User: The target is an acyl carrier protein from Streptomyces, or possibly one domain of it: MSEHSESYDTVVSVLVGKFQFVRDDLSPEVTVEEVGLDSLGRAEFALCLRQETGVAQDEDGLTGESTLADVARALAS
The binder is an antibody Fv, starting from: VH: QVQLQESGPGLVAPSQSLSITCTVSGFSERLFNINWVRQPPGKGLEWLGMIYPNGQKDYNSALKSRLSISKDNSKSQVFLKMNSLHTDDTARYYCARYKFSSFAYWGQGTTVTVSS VL: DIVLTQSPASLSASVGETVTITCRASGNVDTFFAWYQQKQGKSPQLLVYYASNLKDGVPSRFSGSGSGTQYSLKINSLQPDDFGSYYCQHGGDGSTFGGGTKLEIK

Predicted structure:
């Protein structure tokens, strides 16, 4: 499994498990805002991802315009 | 299939150090968030510390001064060291993979007895 | 530091009964919460993660619920295989376990 595929699985699983989004509504192309996370939800999401990976997001590293693929890519870098 | 296996010294004298190795196999993933948990005989579970995939570490605050966690990614191994052992440190020591704020994969554990 | 108060410490029940185990956190743990079963002499096994998600392969008679500081594990229609020890766990920054519940056959 590639680091991107593994990271994407982590992103999706946090969104489904922690935030109760429907897995079938998620794809690499959708943005964090389109999924339905506001600024508070994005902060909680970044915390979950740091808990999984140790990777902290920069202040502008996770925005509403970030795609789920962008988020996964940042975790693998 | 995912496996974690602990290897430790068995019997250790008080005031000495404990070293345990966790060997991780069967993951197709390259990222390891490994945690250490111990269980004294007949007692509950106690979290000791963790190491993130990026090498950052966290420790149980009550034990932090005596603990050190490190890893060797090339061998898929994580190491626990605990200094200044007491008889109270007698326990079964587990390594476990952290994911989604939980531990889905545990080793079978290794028993360490601290006795003179 | 978060402290988890798990209750009861021990519980006797018969096959077929429904039991509930509770865990109270000293502060809001925001559903970063899990439940484990441990059989005598075995490693703990994950039942529930993120408070209410069943791990794959866990029978549907197990369910977790809760939010904030109050969490519960419910076991419907107890089977002989369900007897053992149960632990709650907060898995945010660092980790903390509850004191455990020993579930015994009546």
């Amino acid at each position: 499994m590639s680091e991107h595929s593994e990271s994407y699985d982590t992103v999706v699983s946090v969104l489904v498990g922690k935030f109760q989004f429907v897995r079938d509504d998620l794809s690499p192309e959708v943005t964090v805002e389109e999924v339905g996370l506001d600024s508070l939800g994005r902060a909680e999401f970044a915390l979950c991802l740091r808990q999984e990976t140790g990777v902290a997001q920069d202040e502008d590293g996770l925005t509403g315009e970030s795609t789920l693929a962008d988020v996964a890519r940042a975790l693998a870098s | 299939q995912v496996q974690l296996q602990e290897s430790g010294p068995g019997l250790v004298a008080p005031s000495q150090s404990l070293s345990i190795t966790c060997t991780v196999s069967g993951f197709s993933e390259r990222l390891f968030n490994i945690n250490w948990v111990r269980q004294p005989p007949g007692k509950g579970l106690e979290w000791l510390g963790m190491i993130y995939p990026n090498g950052q570490k966290d420790y149980n605050s009550a034990l932090k001064s005596r603990l050190s966690i490190s890893k060797d990614n090339s061998k898929s191994q994580v190491f626990l060291k605990m200094n200044s052992l007491h008889t109270d440190d007698t326990a079964r020591y587990y390594c476990a993979r952290y994911k989604f704020s939980s531990f889905a994969y545990w080793g079978q554990g290794t028993t360490v007895t601290v006795s003179s | 530091d978060i402290v988890l108060t798990q209750s009861p410490a021990s519980l006797s029940a018969s096959v077929g009964e429904t039991v509930t185990i509770t865990c109270r956190a000293s502060g809001n743990v925001d559903t970063f919460f899990a439940w484990y079963q441990q059989k005598q002499g075995k490693s703990p096994q994950l039942l529930v993660y993120y408070a209410s998600n069943l791990k794959d392969g866990v029978p549907s008679r197990f369910s977790g619920s809760g939010s904030g500081t109050q969490y519960s594990l419910k076991i419907n229609s107890l089977q002989p295989d369900d007897f053992g020890s149960y632990y709650c766990q907060h898995g945010g920054d660092g980790s903390t376990f509850g004191g455990g519940t020993k579930l015994e056959i009546k």
Where is the site?

Expert: It is mostly helical, taking in the target's Glu6 and the stretches around Val14 to Lys18 and Glu44 to Thr53, plus the loop at Gly54. Nothing here has been made or tested, so structures and binding outcomes are all predictions. Numbering is sequential along each chain, and binder residues are marked heavy or light.

User: Does heavy P53I with light V29I raise, lower or preserve binding?

Expert: It is predicted to lower it. Heavy Pro53 in CDR-H2 rests against the target's Thr53, while light Val29 has no steady contact. The variant has no reliable pose. Losing proline's rigidity may loosen the loop, but either swap could be responsible.

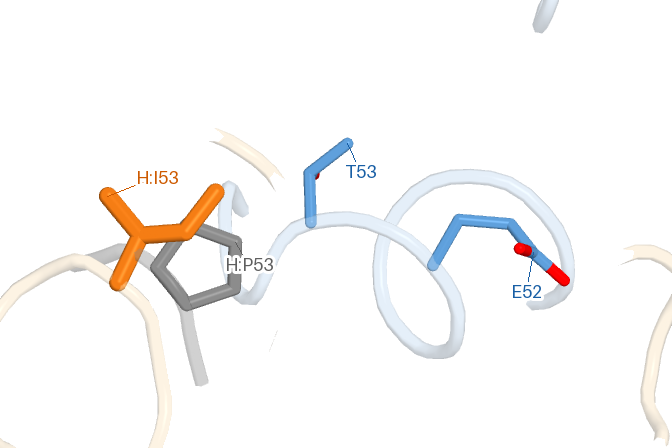
Heavy P53I overlaid on the reference pose near target Glu52 and Thr53, with the old side chain gray, the new one orange and target residues blue. In every panel, a dashed line is a polar contact in that particular model; only those that persist from model to model count as bonds in the text.

User: Which binds more tightly, heavy F32Y or the reference, our best design so far?

Expert: The reference, by prediction. Heavy Phe32 in CDR-H1 makes no lasting target contact, and the variant cannot be placed confidently. The contacts don't explain the cost of an added hydroxyl.

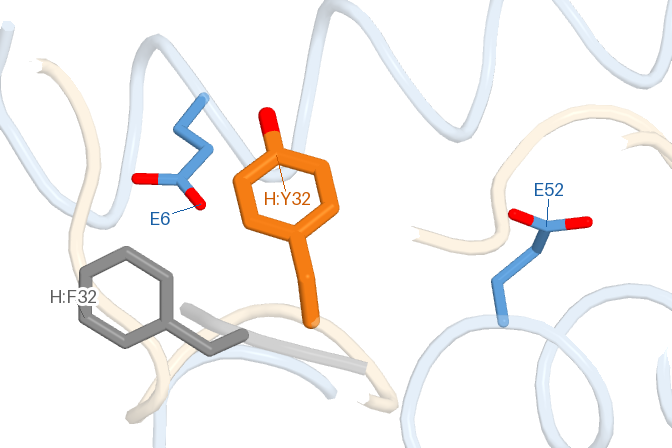
Heavy F32Y overlaid on the reference pose near target Glu6 and Glu52.

User: In what direction would light D30E with light D93I move binding?

Expert: It is predicted to stay put, so the reference stands. Light Glu30 gains a backbone hydrogen bond to the target's Lys18 but remains near the like-charged Glu44. Light Ile93 gives up a salt bridge with Arg50, only grazing it and Gln51, and heavy Gln56 loses its bond to Gly54. Gains and losses may cancel.

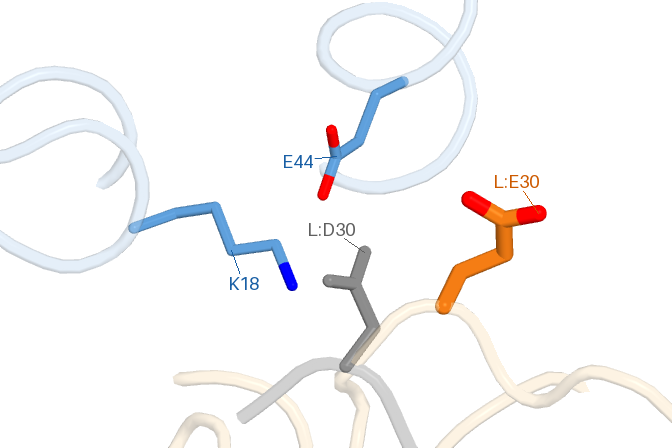
Light D30E beside target Lys18 and Glu44.

User: If we introduce heavy Y98E, should the binder improve?

Expert: No, expect a large decline. Heavy Tyr98 in CDR-H3 lies against the target's Gln51, and glutamate leaves no dependable pose. It removes a broad ring and probably puts negative charge near the target's Glu52.

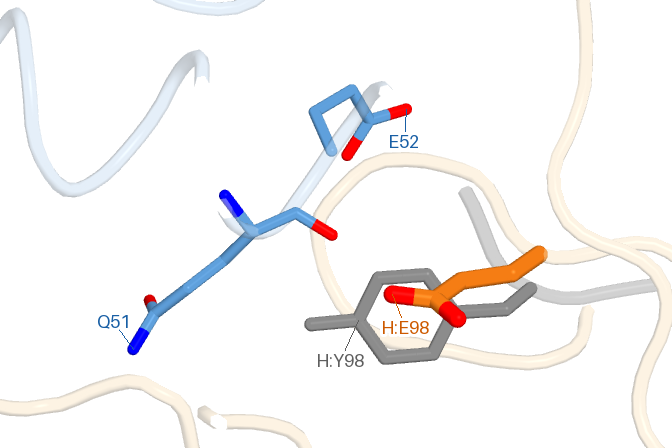
Heavy Y98E beside target Gln51 and Glu52.

User: Is heavy Y52H with light D93S bad news for binding?

Expert: Yes, predicted binding suffers badly. Heavy Tyr52 covers the target's Gln51, Thr53 and Gly54, and light Asp93 pairs with Arg50. The variant's pose is uncertain. Since light Asp93 was replaced earlier without net harm, I suspect the smaller, more polar histidine, though this round cannot isolate it.

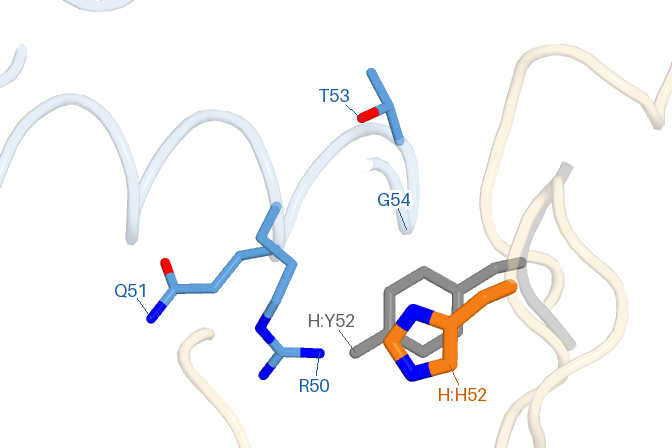
Heavy Y52H overlaid on the reference pose near target Arg50, Gln51, Thr53 and Gly54.

User: Does heavy N54E with heavy Y98G raise, lower or preserve binding?

Expert: It lowers it in the prediction. Heavy Asn54 sits against the target's Gly54 and hydrogen-bonds to its backbone. Glutamate lacks the amide donor, and glycine removes the ring that met Gln51. No trustworthy pose emerges, and both swaps could contribute.

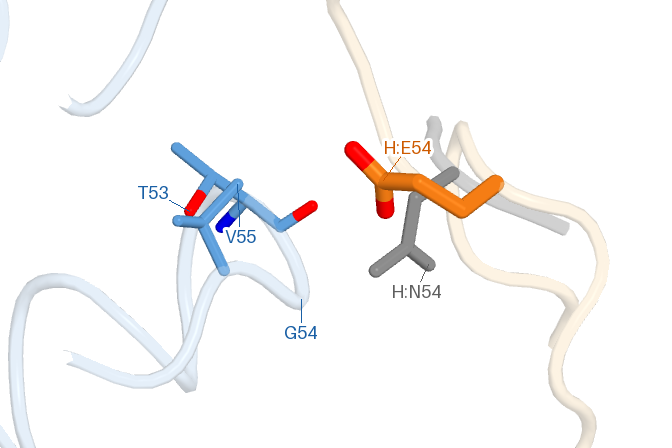
Heavy N54E overlaid on the reference pose near target Thr53, Gly54 and Val55.

User: How does heavy N54D alone compare with the reference?

Expert: The reference is expected to bind more tightly. Aspartate keeps asparagine's shape, yet the variant finds no settled pose. A negative group probably sits poorly against the backbone carbonyls around the target's Gly54.

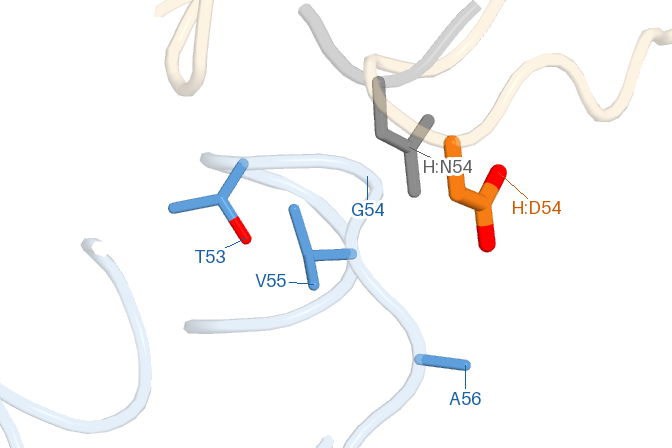
Heavy N54D beside target Thr53, Gly54, Val55 and Ala56.

User: Which way would heavy Y52R with light F32I move binding?

Expert: Downward, as modelled. Heavy Tyr52 and light Phe32 both touch the target's Gln51, with the phenylalanine also reaching Lys18 and Cys48. The new contacts are unknown because the pose is unreliable. Flexible arginine and branched isoleucine may be poor substitutes for flat rings, but their effects can't be separated.

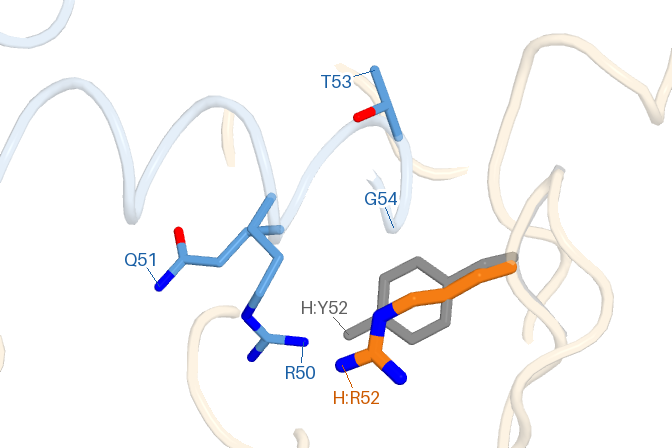
Heavy Y52R overlaid on the reference pose near target Arg50, Gln51, Thr53 and Gly54.

User: Should we expect heavy R30Y to improve the binder?

Expert: No, expect a steep decline. Heavy Arg30 in CDR-H1 forms a salt bridge with the target's Glu3 and a backbone hydrogen bond to Glu6. Tyrosine yields no convincing pose, perhaps because a bulky, uncharged ring fits this acidic patch poorly.

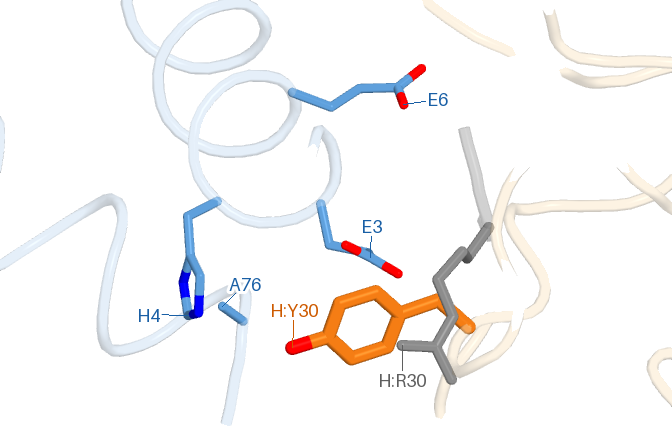
Heavy R30Y among target Glu3, His4, Glu6 and Ala76.

User: Is heavy F100L bad news for binding?

Expert: No, good news: predicted binding rises, and this becomes the reference. Heavy Phe100 in CDR-H3 lay against the target's Ser13 and Val14. Leucine keeps the Val14 contact and the backbone hydrogen bond to Glu52. Light Asp93 gains a bond to Gln51, while heavy Gln56 loses its bond to Gly54. A smaller hydrophobic side chain may let the Fv seat better.

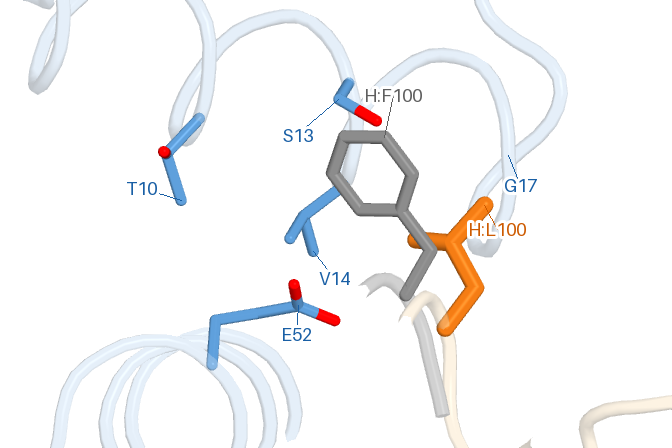
Heavy F100L near target Ser13, Val14 and Glu52.

User: Does heavy S28H with heavy L31S raise, lower or preserve binding?

Expert: It is predicted to raise it, and both swaps carry forward. Heavy position 28 goes from no steady contact to brushing the target's Met1 and Glu6. Heavy Leu31 pressed on Glu6, whereas serine only skims it. Heavy Glu29 now meets Glu6, and heavy Arg30's backbone bonds to it. CDR-H1 may settle better with less hydrophobic bulk against that acid, though neither swap is isolated.

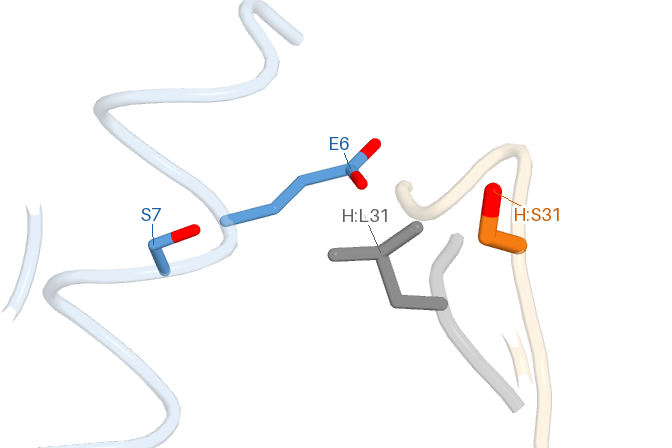
Heavy L31S beside target Glu6 and Ser7.

User: Which binds more tightly, heavy N54P with light G92E, or the reference?

Expert: The reference, by a wide predicted margin. Proline cannot donate heavy Asn54's hydrogen bond to the target's Gly54, and it constrains the backbone. Light Gly92 in CDR-L3 lies just within reach of Gln51, where glutamate may be crowded. Either could explain why no clear pose forms.

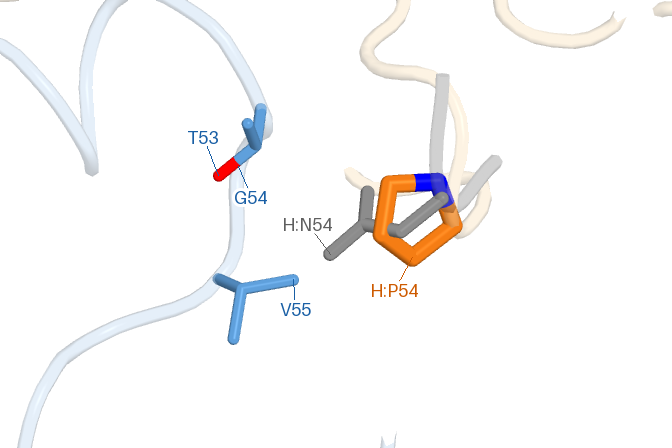
Heavy N54P beside target Thr53, Gly54 and Val55.

User: In what direction would light D30S with light T31I move binding?

Expert: Sharply downward, by prediction. In CDR-L1, light Asp30 grazed the target's Lys18 and Leu47, and serine holds no steady contact. Light Ile31 leans on Lys18 where threonine hydrogen-bonded to it, and heavy Leu100 picks up Ser13. These modest changes don't explain so large a drop.

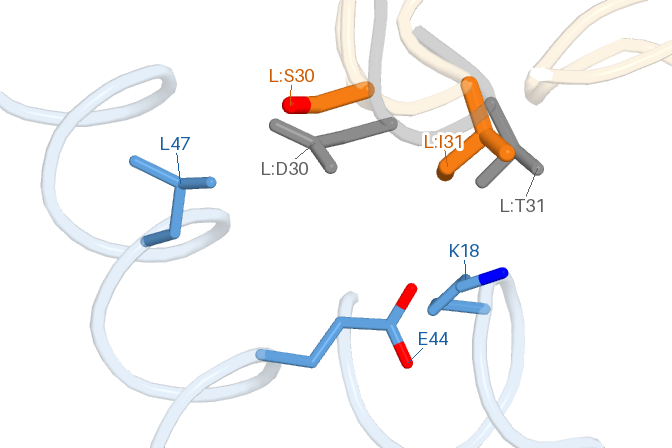
Light T31I and light D30S near target Lys18, Glu44 and Leu47.

User: If we introduce heavy N33H with light T31P, should the binder improve?

Expert: Yes, improvement is expected, and the pair joins the reference. Heavy His33 keeps asparagine's hydrogen bond to the backbone of the target's Gln51. Light Pro31 trades the Lys18 hydrogen bond for packing against Lys18 and Glu44, so that bond appears dispensable. Heavy Tyr52 gains a bond to Gln51, while light Asp93 loses a backbone bond to it. Proline may steady CDR-L1, but either swap could drive the gain.

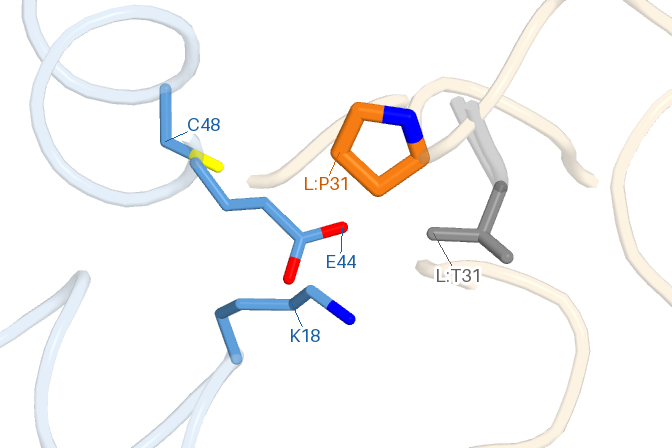
Light T31P beside target Lys18, Glu44 and Cys48.

User: Is light Y50A with light G92P bad news for binding?

Expert: Yes, modelled binding falls a long way. Light Tyr50 in CDR-L2 spreads over the target's Gly17, Lys18 and Cys48, a surface alanine is too small to cover. Proline at light position 92 may also distort the loop beside Gln51. With no reliable pose, the cause stays open.

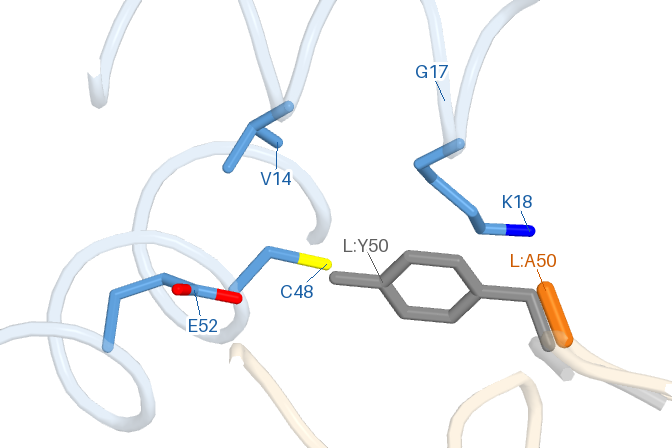
Light Y50A overlaid on the reference pose near target Gly17, Lys18 and Cys48.

User: Does heavy P53V with heavy Y98Q raise, lower or preserve binding?

Expert: It is predicted to lower it greatly. Heavy Pro53 meets the target's Thr53, and heavy Tyr98 now rests on Gln51 and Glu52. The variant cannot be placed with confidence. Glutamine is uncharged, so the lost ring may be the common problem at heavy position 98, although valine could contribute here.

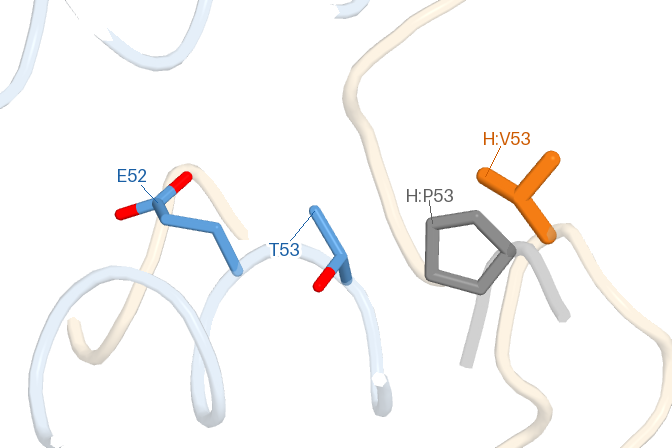
Heavy P53V overlaid on the reference pose near target Glu52 and Thr53.

User: Which binds more tightly, heavy R30T with heavy N54G, or the reference?

Expert: Neither; they look equivalent in the prediction, so the reference stays. Heavy Arg30 by now holds only its backbone bond to the target's Glu6, which threonine keeps while adding a side-chain bond. Heavy Gly54 gives up asparagine's bonds to the target's Thr53 and Gly54, and just brushes Thr53. The effects may offset, or glycine may simply avoid the charge and strain of earlier replacements.

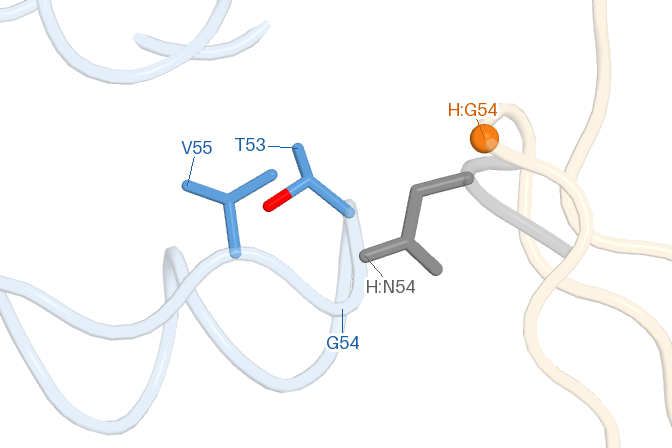
Heavy N54G beside target Thr53, Gly54 and Val55.

User: Which design is best overall?

Expert: The one carrying heavy S28H, L31S, N33H and F100L with light T31P. It is predicted to bind far better than the start, with moderate confidence in its interface: VH: QVQLQESGPGLVAPSQSLSITCTVSGFHERSFHINWVRQPPGKGLEWLGMIYPNGQKDYNSALKSRLSISKDNSKSQVFLKMNSLHTDDTARYYCARYKLSSFAYWGQGTTVTVSS VL: DIVLTQSPASLSASVGETVTITCRASGNVDPFFAWYQQKQGKSPQLLVYYASNLKDGVPSRFSGSGSGTQYSLKINSLQPDDFGSYYCQHGGDGSTFGGGTKLEIK

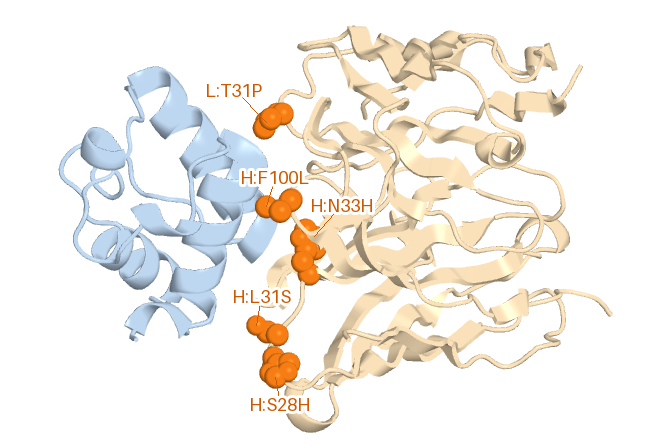
The final complex, with the target pale blue, the binder pale orange and side chains that differ from the start as orange spheres.

User: What does this target want from a binder?

Expert: The predictions favor aromatic rings around its Gln51, from heavy Tyr52, heavy Tyr98 and light Phe32, with light Tyr50 covering Gly17, Lys18 and Cys48. Heavy His33, light Gly91 and light Asp93 hydrogen-bond to Gln51, and the aspartate also pairs with Arg50, though that pairing seems negotiable.

Around this core, they favor leucine at heavy position 100 against Val14, and heavy Pro53 and a neutral Asn54 against Thr53 and Gly54. Near Glu6, arginine or threonine can serve at heavy position 30. Heavy His28, Ser31 and His33 and light Pro31 are supported only as members of pairs.

The single swaps argue against acids at heavy positions 54 and 98 and tyrosine at heavy positions 30 and 32. Paired swaps also suggest not replacing the interface rings at heavy 52 or light 32 and 50, heavy Pro53 or light Gly92.